Shaping a nanobody against 3-ketodihydrosphingosine reductase

An asparagine in a loop of 3-ketodihydrosphingosine reductase, from Bacteroides thetaiotaomicron, sits among a leucine and two tyrosines of our starting nanobody. Around it, the target offers a mix of polar, hydrophobic and charged side chains. Every structure and outcome here is computed, and none has been measured.

The target: MQPQIILITGASSGFGKITAQMLSEQGHIVYGTSRKPSENIGKVRMLVVDVTNSISVRQAVEQIISEQGRMDVLINNAGMGIGGALELATEEEVSMQMNTNFFGVVNMCKAVLPYMRKARRGKIINISSIGGVMGIPYQGFYSASKFAVEGYSEALALEVHPFHIKVCLVQPGDFNTGFTDNRNISELTGQNEDYADSFLRSLKIIEKEERNGCHPRKLGAAICKIVARKNPPFRTKVGPLVQVLFAKSKSWLPDNMMQYALRIFYAIR

The starting nanobody: QLQLVESGGGLVQAGGSMRLSCAASRNIDDYLTGWHRQAPGKQRELVAKIQYKVALYADSVKGRFTISRDNTKNTVYLQMNSLKVEDTAVYYCAAYSQQEQKYYWGQGTQVTVSS

The predicted pose of the binder on its target:
Amino acid sequence: MQPQIILITGASSGFGKITAQMLSEQGHIVYGTSRKPSENIGKVRMLVVDVTNSISVRQAVEQIISEQGRMDVLINNAGMGIGGALELATEEEVSMQMNTNFFGVVNMCKAVLPYMRKARRGKIINISSIGGVMGIPYQGFYSASKFAVEGYSEALALEVHPFHIKVCLVQPGDFNTGFTDNRNISELTGQNEDYADSFLRSLKIIEKEERNGCHPRKLGAAICKIVARKNPPFRTKVGPLVQVLFAKSKSWLPDNMMQYALRIFYAIR
Amino acid sequence: QLQLVESGGGLVQAGGSMRLSCAASRNIDDYLTGWHRQAPGKQRELVAKIQYKVALYADSVKGRFTISRDNTKNTVYLQMNSLKVEDTAVYYCAAYSQQEQKYYWGQGTQVTVSS
């Protein structure tokens, strides 16, 4: 297997850390990012990158190119979520989710694509979500940001096809990671008498399903397979079997049936 | 940097009650704060977390523990009622800053529940 030069965002913890370690164990040269200084994780080389800052992103990509001469794979994994009602989200809460989850992907791709295009090869793997193909109550801006990644990736894949660059989406279901413990809670939703009880019920379900979710190594294994494949599938769903099948079924269910199922599952009355 | 100081731990009989306090060195209004615990030979686990007016609990402590926060004192509390021997652990106060993407941890306080 030919060693690849791989950059993965959000690699200091959780899924990103485990995936970076697994790729490094396979012999790849792996750079990971975090917003704060971090020691290297074994052979994974950690860089300080704020994906929402285009200058920070360009500097990190230029460093990798200076050291390695090329960039083979970009994995856009950095993300965050804030639980709350869409109506009550502050401008800052909306911006944090959109800037990190969507504009961070855009910044990374813009920095890496000129090198991949000139080389006439490359692979971009964008971590979306099951919540990027259906709106999840009280995670609405998280879902919106992942829907944006889905649409962006579709268009990008078409545009870069002549350059022999592969664009792939990975759509995780629920995984037992630090994402659950780190999810911030909206400032105003819990204070609103009309939303607070429903929000709490839904959030408890969301977090319980995540804690009972798949081990992060399952998602890491799927990513390793995509990296190794010459012609990977455009979309890969990974997670608990029931969630994967439910997400696949969305396209042939009437909207009102899908909405009803989601209301029952998230305890919305 | 933000410092967290726990107090209130100790020895208590099963069925008893205990209140833990965590004093922060500066304003924590926007932080996601909570309590984690680590029993001997086990991994650290979330017990309860609170941000603004929303509190969430591990299944093992629901109905027995209550997390609360006094923003005027920059202090997070954990009221532990109906304590069980399996609640014996070191309890750590934690605060997470999304802007810094960083956890701050206290040094921990021992809670021992005797039968």

Numbering runs sequentially along each chain, with no antibody scheme, which makes that asparagine target N182. All mutations are in the nanobody, whose binding loops are CDR1, CDR2 and CDR3. Each mutant is made from and compared with the current lead, initially the starting design.

Y96, in CDR3, rests against target N182. What happens when Y96T trades its ring for a small polar side chain? Predicted affinity is about the same, so the lead stays. Threonine only grazes target N184, and binder Q98 loses its hydrogen bond to that residue. Neither ring nor bond seems essential.

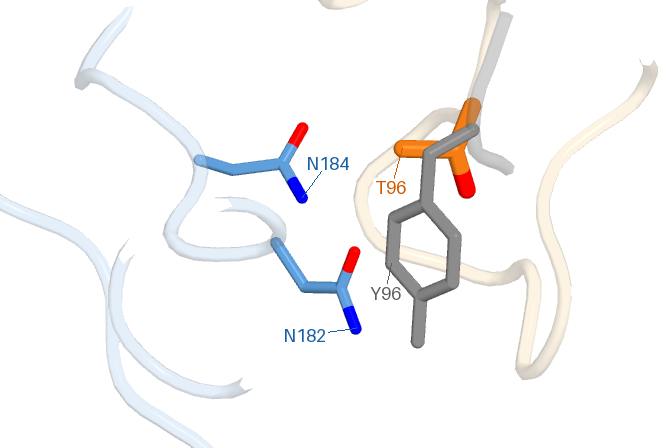
Y96T is shown with the old side chain in gray, the new one in orange, and target N182 and N184 in blue. Throughout, dashed lines are the polar contacts of just the one model drawn; some don't hold up in repeat predictions, and the text doesn't count them.

In CDR2, K53 touches target Q191, and L56 lies against target L203 and K204. How do K53N and L56R fare together? Predicted affinity is lower, and the mutant is set aside. It cannot be placed reliably on the target. Arginine may suit the helix's hydrophobic surface poorly, but either mutation could be responsible.

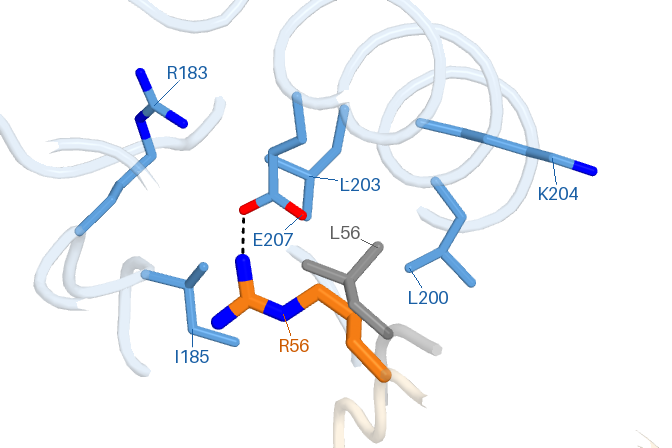
L56R is shown with target R183, I185, L200, L203, K204 and E207.

Y52, in CDR2, lies along target I185, S186 and E187. What if Y52E is paired with Y96H, replacing the ring beside target N182? Predicted affinity is far lower, with no trustworthy binding geometry. Glutamate plausibly gives up ring packing while repelling target E187, although the histidine may contribute.

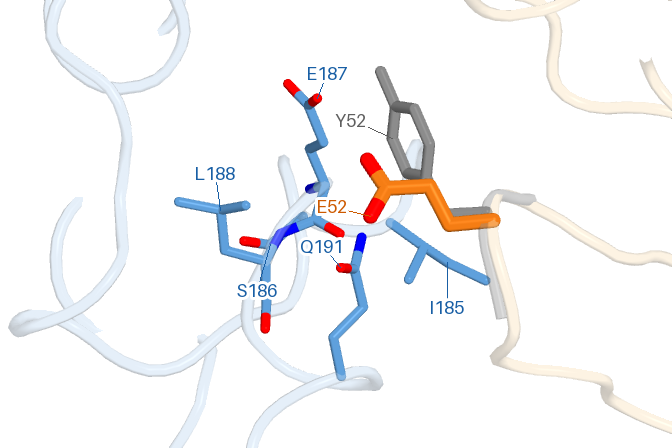
Y52E, laid onto the earlier design's pose, is shown with target I185, S186, E187, L188 and Q191.

Can leucine stand in for the tyrosine against target N182, as Y96L? Predicted affinity hardly moves, and the lead keeps its tyrosine. Leucine maintains the contact, while binder Q98 loses its touch on target M80 and its hydrogen bond to target N184. As with threonine, a smaller side chain appears sufficient.

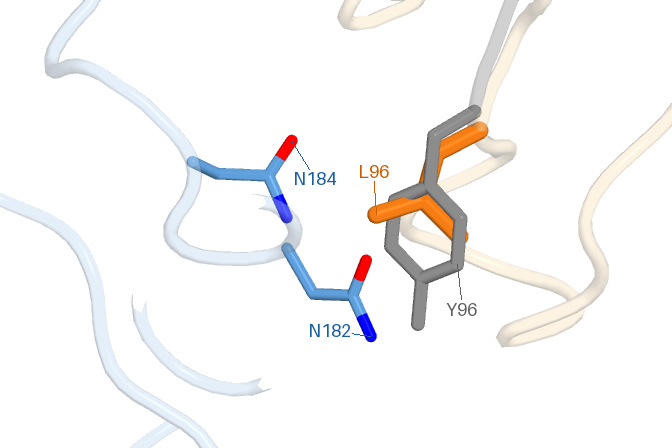
Y96L is shown with target N182 and N184.

K102, in CDR3, has no steady partner on the target. Does reversing its charge with K102E matter? Predicted affinity is higher, and this mutant becomes the current lead. Glutamate only brushes target K36, so the likely benefit is electrostatic: an acid replaces a base near a positive part of the target.

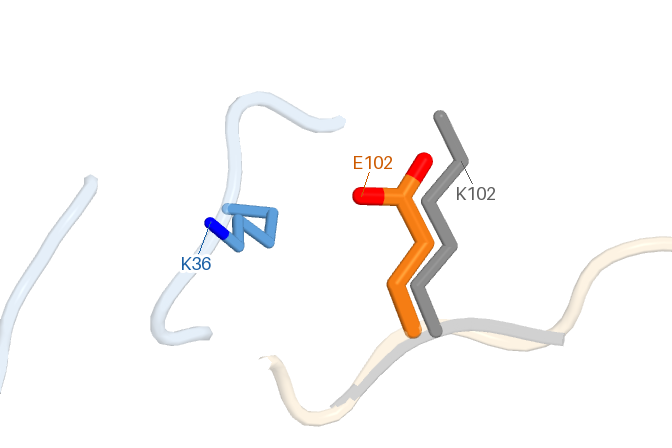
K102E is shown with target K36.

L56 meets target L203 and K204, while Q101, in CDR3, leans on target R35. What do L56N and Q101E do? They leave predicted affinity far lower and the placement uncertain. An acid near arginine looks reasonable, which casts suspicion on losing leucine's hydrophobic contact, but the pair cannot settle that.

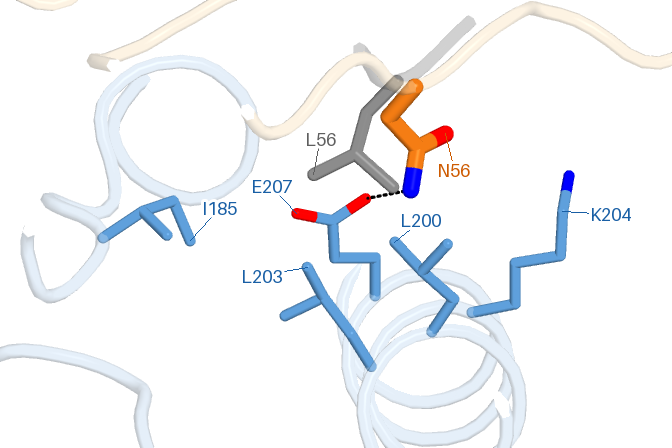
L56N is shown with target I185, L200, L203, K204 and E207.

In CDR2, K49 hydrogen bonds to the backbone of target T180 and forms a salt bridge with target E207, though target R211 brings a like charge close. Binder Q51 nestles against target N184 and I185, hydrogen bonding to the former and to the latter's backbone. Can the hydrophobic pair K49V and Q51M serve instead? Predicted affinity is much lower, and no dependable pose emerges. Neither side chain can reproduce those polar bonds, a likely explanation.

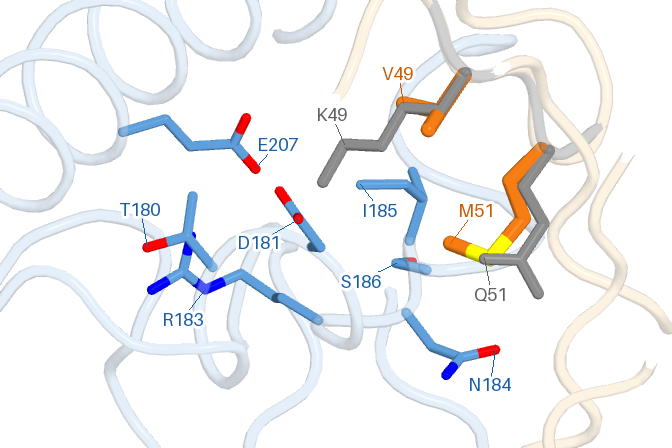
K49V and Q51M, laid onto the earlier design's pose, are shown with target T180, D181, R183, N184, I185, S186 and E207.

In the current lead, Y52 contacts target S186 and E187, and L56 still contacts target L203 and K204. What about Y52R with L56A? The result is a far lower predicted affinity, without a reliable arrangement to inspect. Arginine could in principle pair with target E187, but losing the ring, the leucine's bulk or both probably costs more.

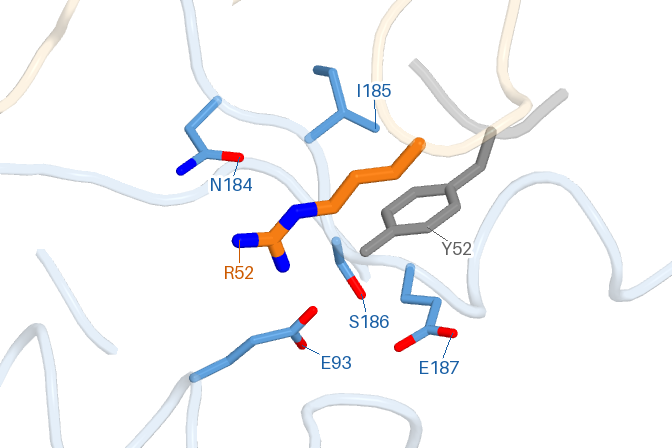
Y52R is shown with target E93, N184, I185, S186 and E187.

D29, in CDR1, makes no lasting target contact, and E102 just reaches target K36. What follows from D29Y and E102D? Predicted affinity is higher, and both mutations enter the lead. Tyrosine lies against target E187 and hydrogen bonds to it, the shorter aspartate forms a salt bridge with target K36, and binder Y52 regains contact with target I185. Either new pairing could explain the gain.

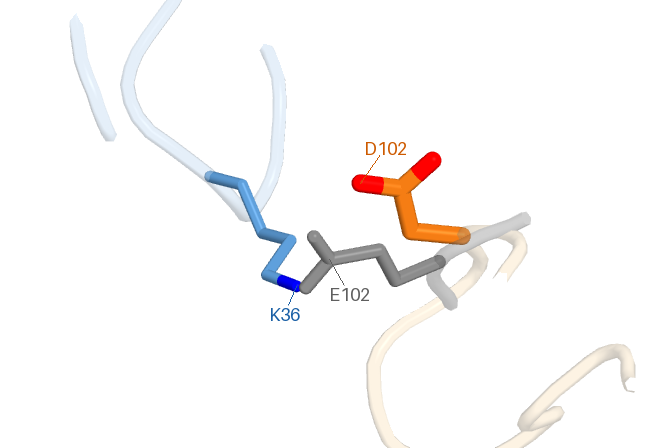
E102D is shown with target K36.

In CDR3, Q99 bonds through its backbone to target R35, while Y103 touches and hydrogen bonds to target N182. How do two lysines, Q99K and Y103K, compare? They give a higher predicted affinity and are carried forward. K99 keeps the backbone bond, lies along target E92 and M96, and forms a salt bridge with that glutamate. K103 retains a hydrogen bond to target N182. Elsewhere, binder V54 reaches target F199, and binder Q98 loses its hydrogen bond to target N184. The salt bridge is an appealing explanation, though neither lysine is tested alone.

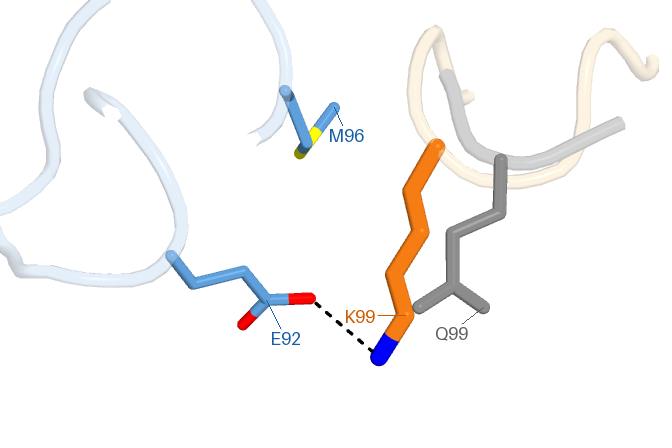
Q99K is shown with target E92 and M96.

Q98 now sits against target M80 and N184, and D102 pairs with target K36. Where do Q98M and D102E take us? Predicted affinity stays about level, and the lead stands. Methionine adds contacts with target I82 and M96, but glutamate loses the salt bridge, and binder K99 no longer lies closely against target E92 and M96. Gains and losses may cancel, or each may be small.

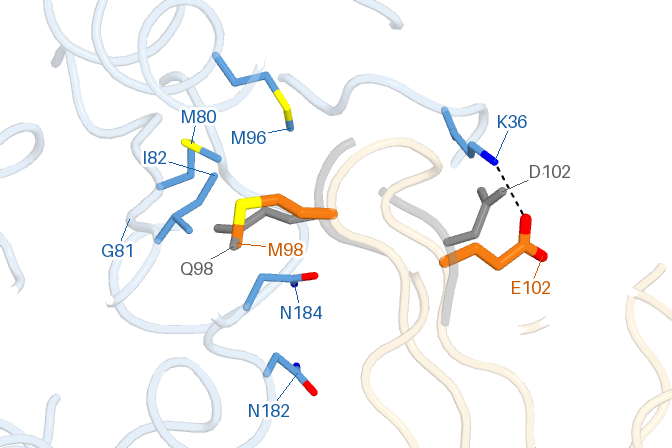
Q98M and D102E are shown with target K36, M80, G81, I82, M96, N182 and N184.

Q101 rests on target R35. Does the nonpolar Q101M change anything? Predicted affinity is essentially unchanged, so glutamine stays. Methionine only skims target R35 and K36, suggesting that the glutamine's contact contributes little.

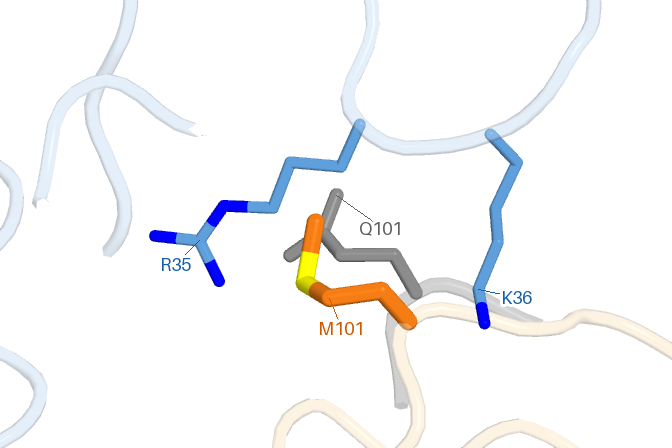
Q101M is shown with target R35 and K36.

L32, in CDR1, presses against target N182. What does the polar ring of L32H bring? Predicted affinity is far lower. Histidine hydrogen bonds to the backbone of target R183, but the contact with target N182 disappears, as does binder K99's packing against target E92. Leucine's fit seems worth more than the new bond.

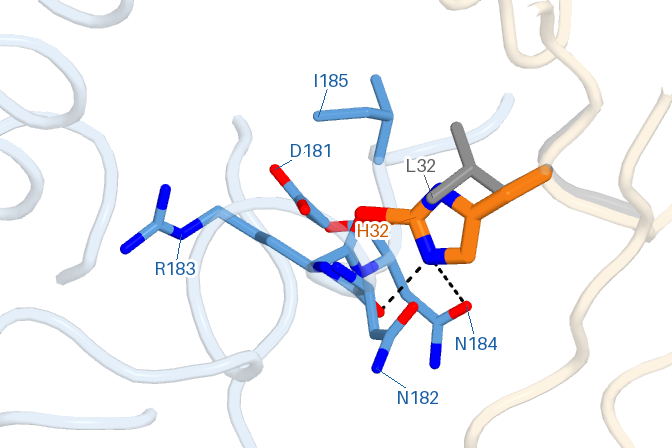
L32H is shown with target D181, N182, R183, N184 and I185.

And Q98M alone, replacing the glutamine beside target M80 and N184? Predicted affinity is much the same, and the mutation is not kept. Methionine again reaches target I82 and M96, while binder K99 loses the latter, so one contact may simply replace another. The similar result with D102E included suggests that acid length at binder position 102 matters little here.

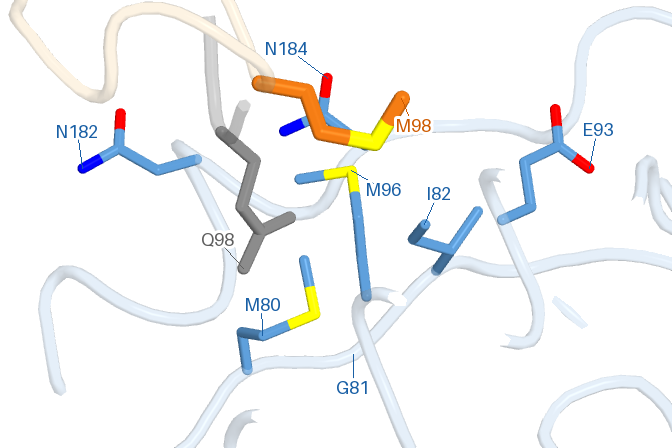
Q98M is shown with target M80, G81, I82, E93, M96, N182 and N184.

K49 links to target T180 and E207, and Y96 touches target N182. What if both become histidine, as K49H and Y96H? This mutant's predicted affinity is far lower. H49 hydrogen bonds to target E207 but loses the salt bridge and the backbone bond. H96 adds hydrogen bonds to target N184 and the backbone of target N182. Since position 96 tolerates other residues, losing the lysine is the likelier cause, although Y96H also appears only in mutants that rank far lower.

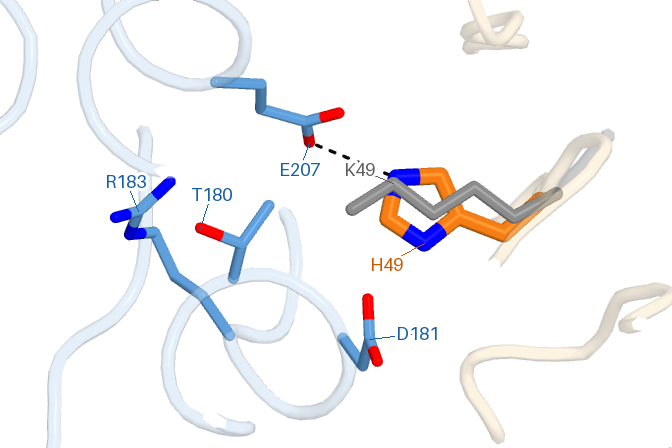
K49H is shown with target T180, D181, R183 and E207.

D30, in CDR1, sits near the like charge of target E187, and binder Y52 spans target I185 to E187. How do D30E and Y52M turn out? Predicted affinity is much lower, and the binding geometry is unresolved. A longer acid might increase repulsion, and methionine may poorly imitate a flat ring, but their effects cannot be separated.

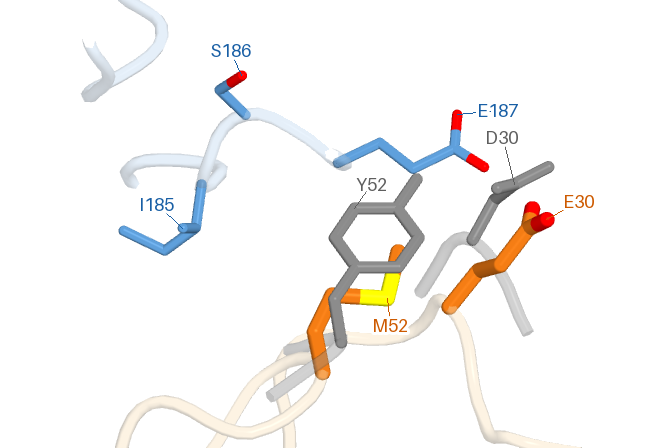
D30E and Y52M are shown with target I185, S186 and E187.

The best design of the series therefore carries D29Y, Q99K, K102D and Y103K. Its predicted affinity is far higher than the start's, and its interface is modelled with moderate confidence.

Its sequence: QLQLVESGGGLVQAGGSMRLSCAASRNIYDYLTGWHRQAPGKQRELVAKIQYKVALYADSVKGRFTISRDNTKNTVYLQMNSLKVEDTAVYYCAAYSQKEQDKYWGQGTQVTVSS

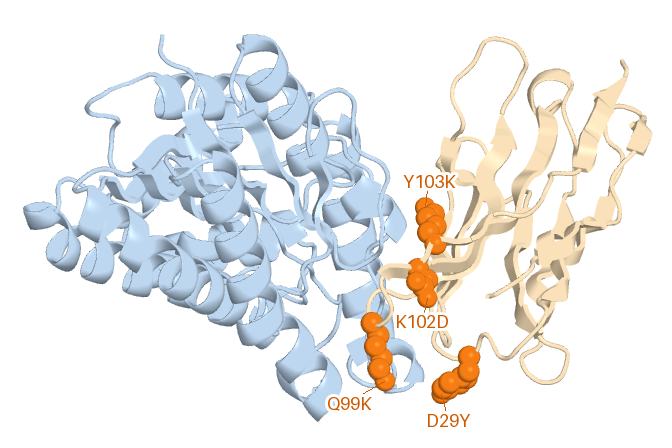
The whole final complex is shown with the target in pale blue, the binder in pale orange, and side chains that differ from the start as orange spheres.

So what does this target want? Along its loop from N182 to E187, the predictions favor a binder with leucine at 32, a hydrogen-bonding glutamine at 51 and tyrosines at 29 and 52. Against the target helix bearing L203 and E207, they favor hydrophobic leucine at binder position 56 and lysine at 49. In CDR3 they favor complementary charges, with lysine at 99 facing target E92 and an acid at 102 facing target K36, plus a hydrogen-bond partner for target N182 at 103. Of these preferences, only those at 32 and 102 rest on single mutations.

Binder positions 96, 98 and 101 look more forgiving. The changes to avoid are histidine at 32 and, on the evidence of paired mutations, giving up the polar bonds at 49 and 51, the ring at 52 or the leucine at 56. Added contacts alone do not guarantee a higher predicted affinity.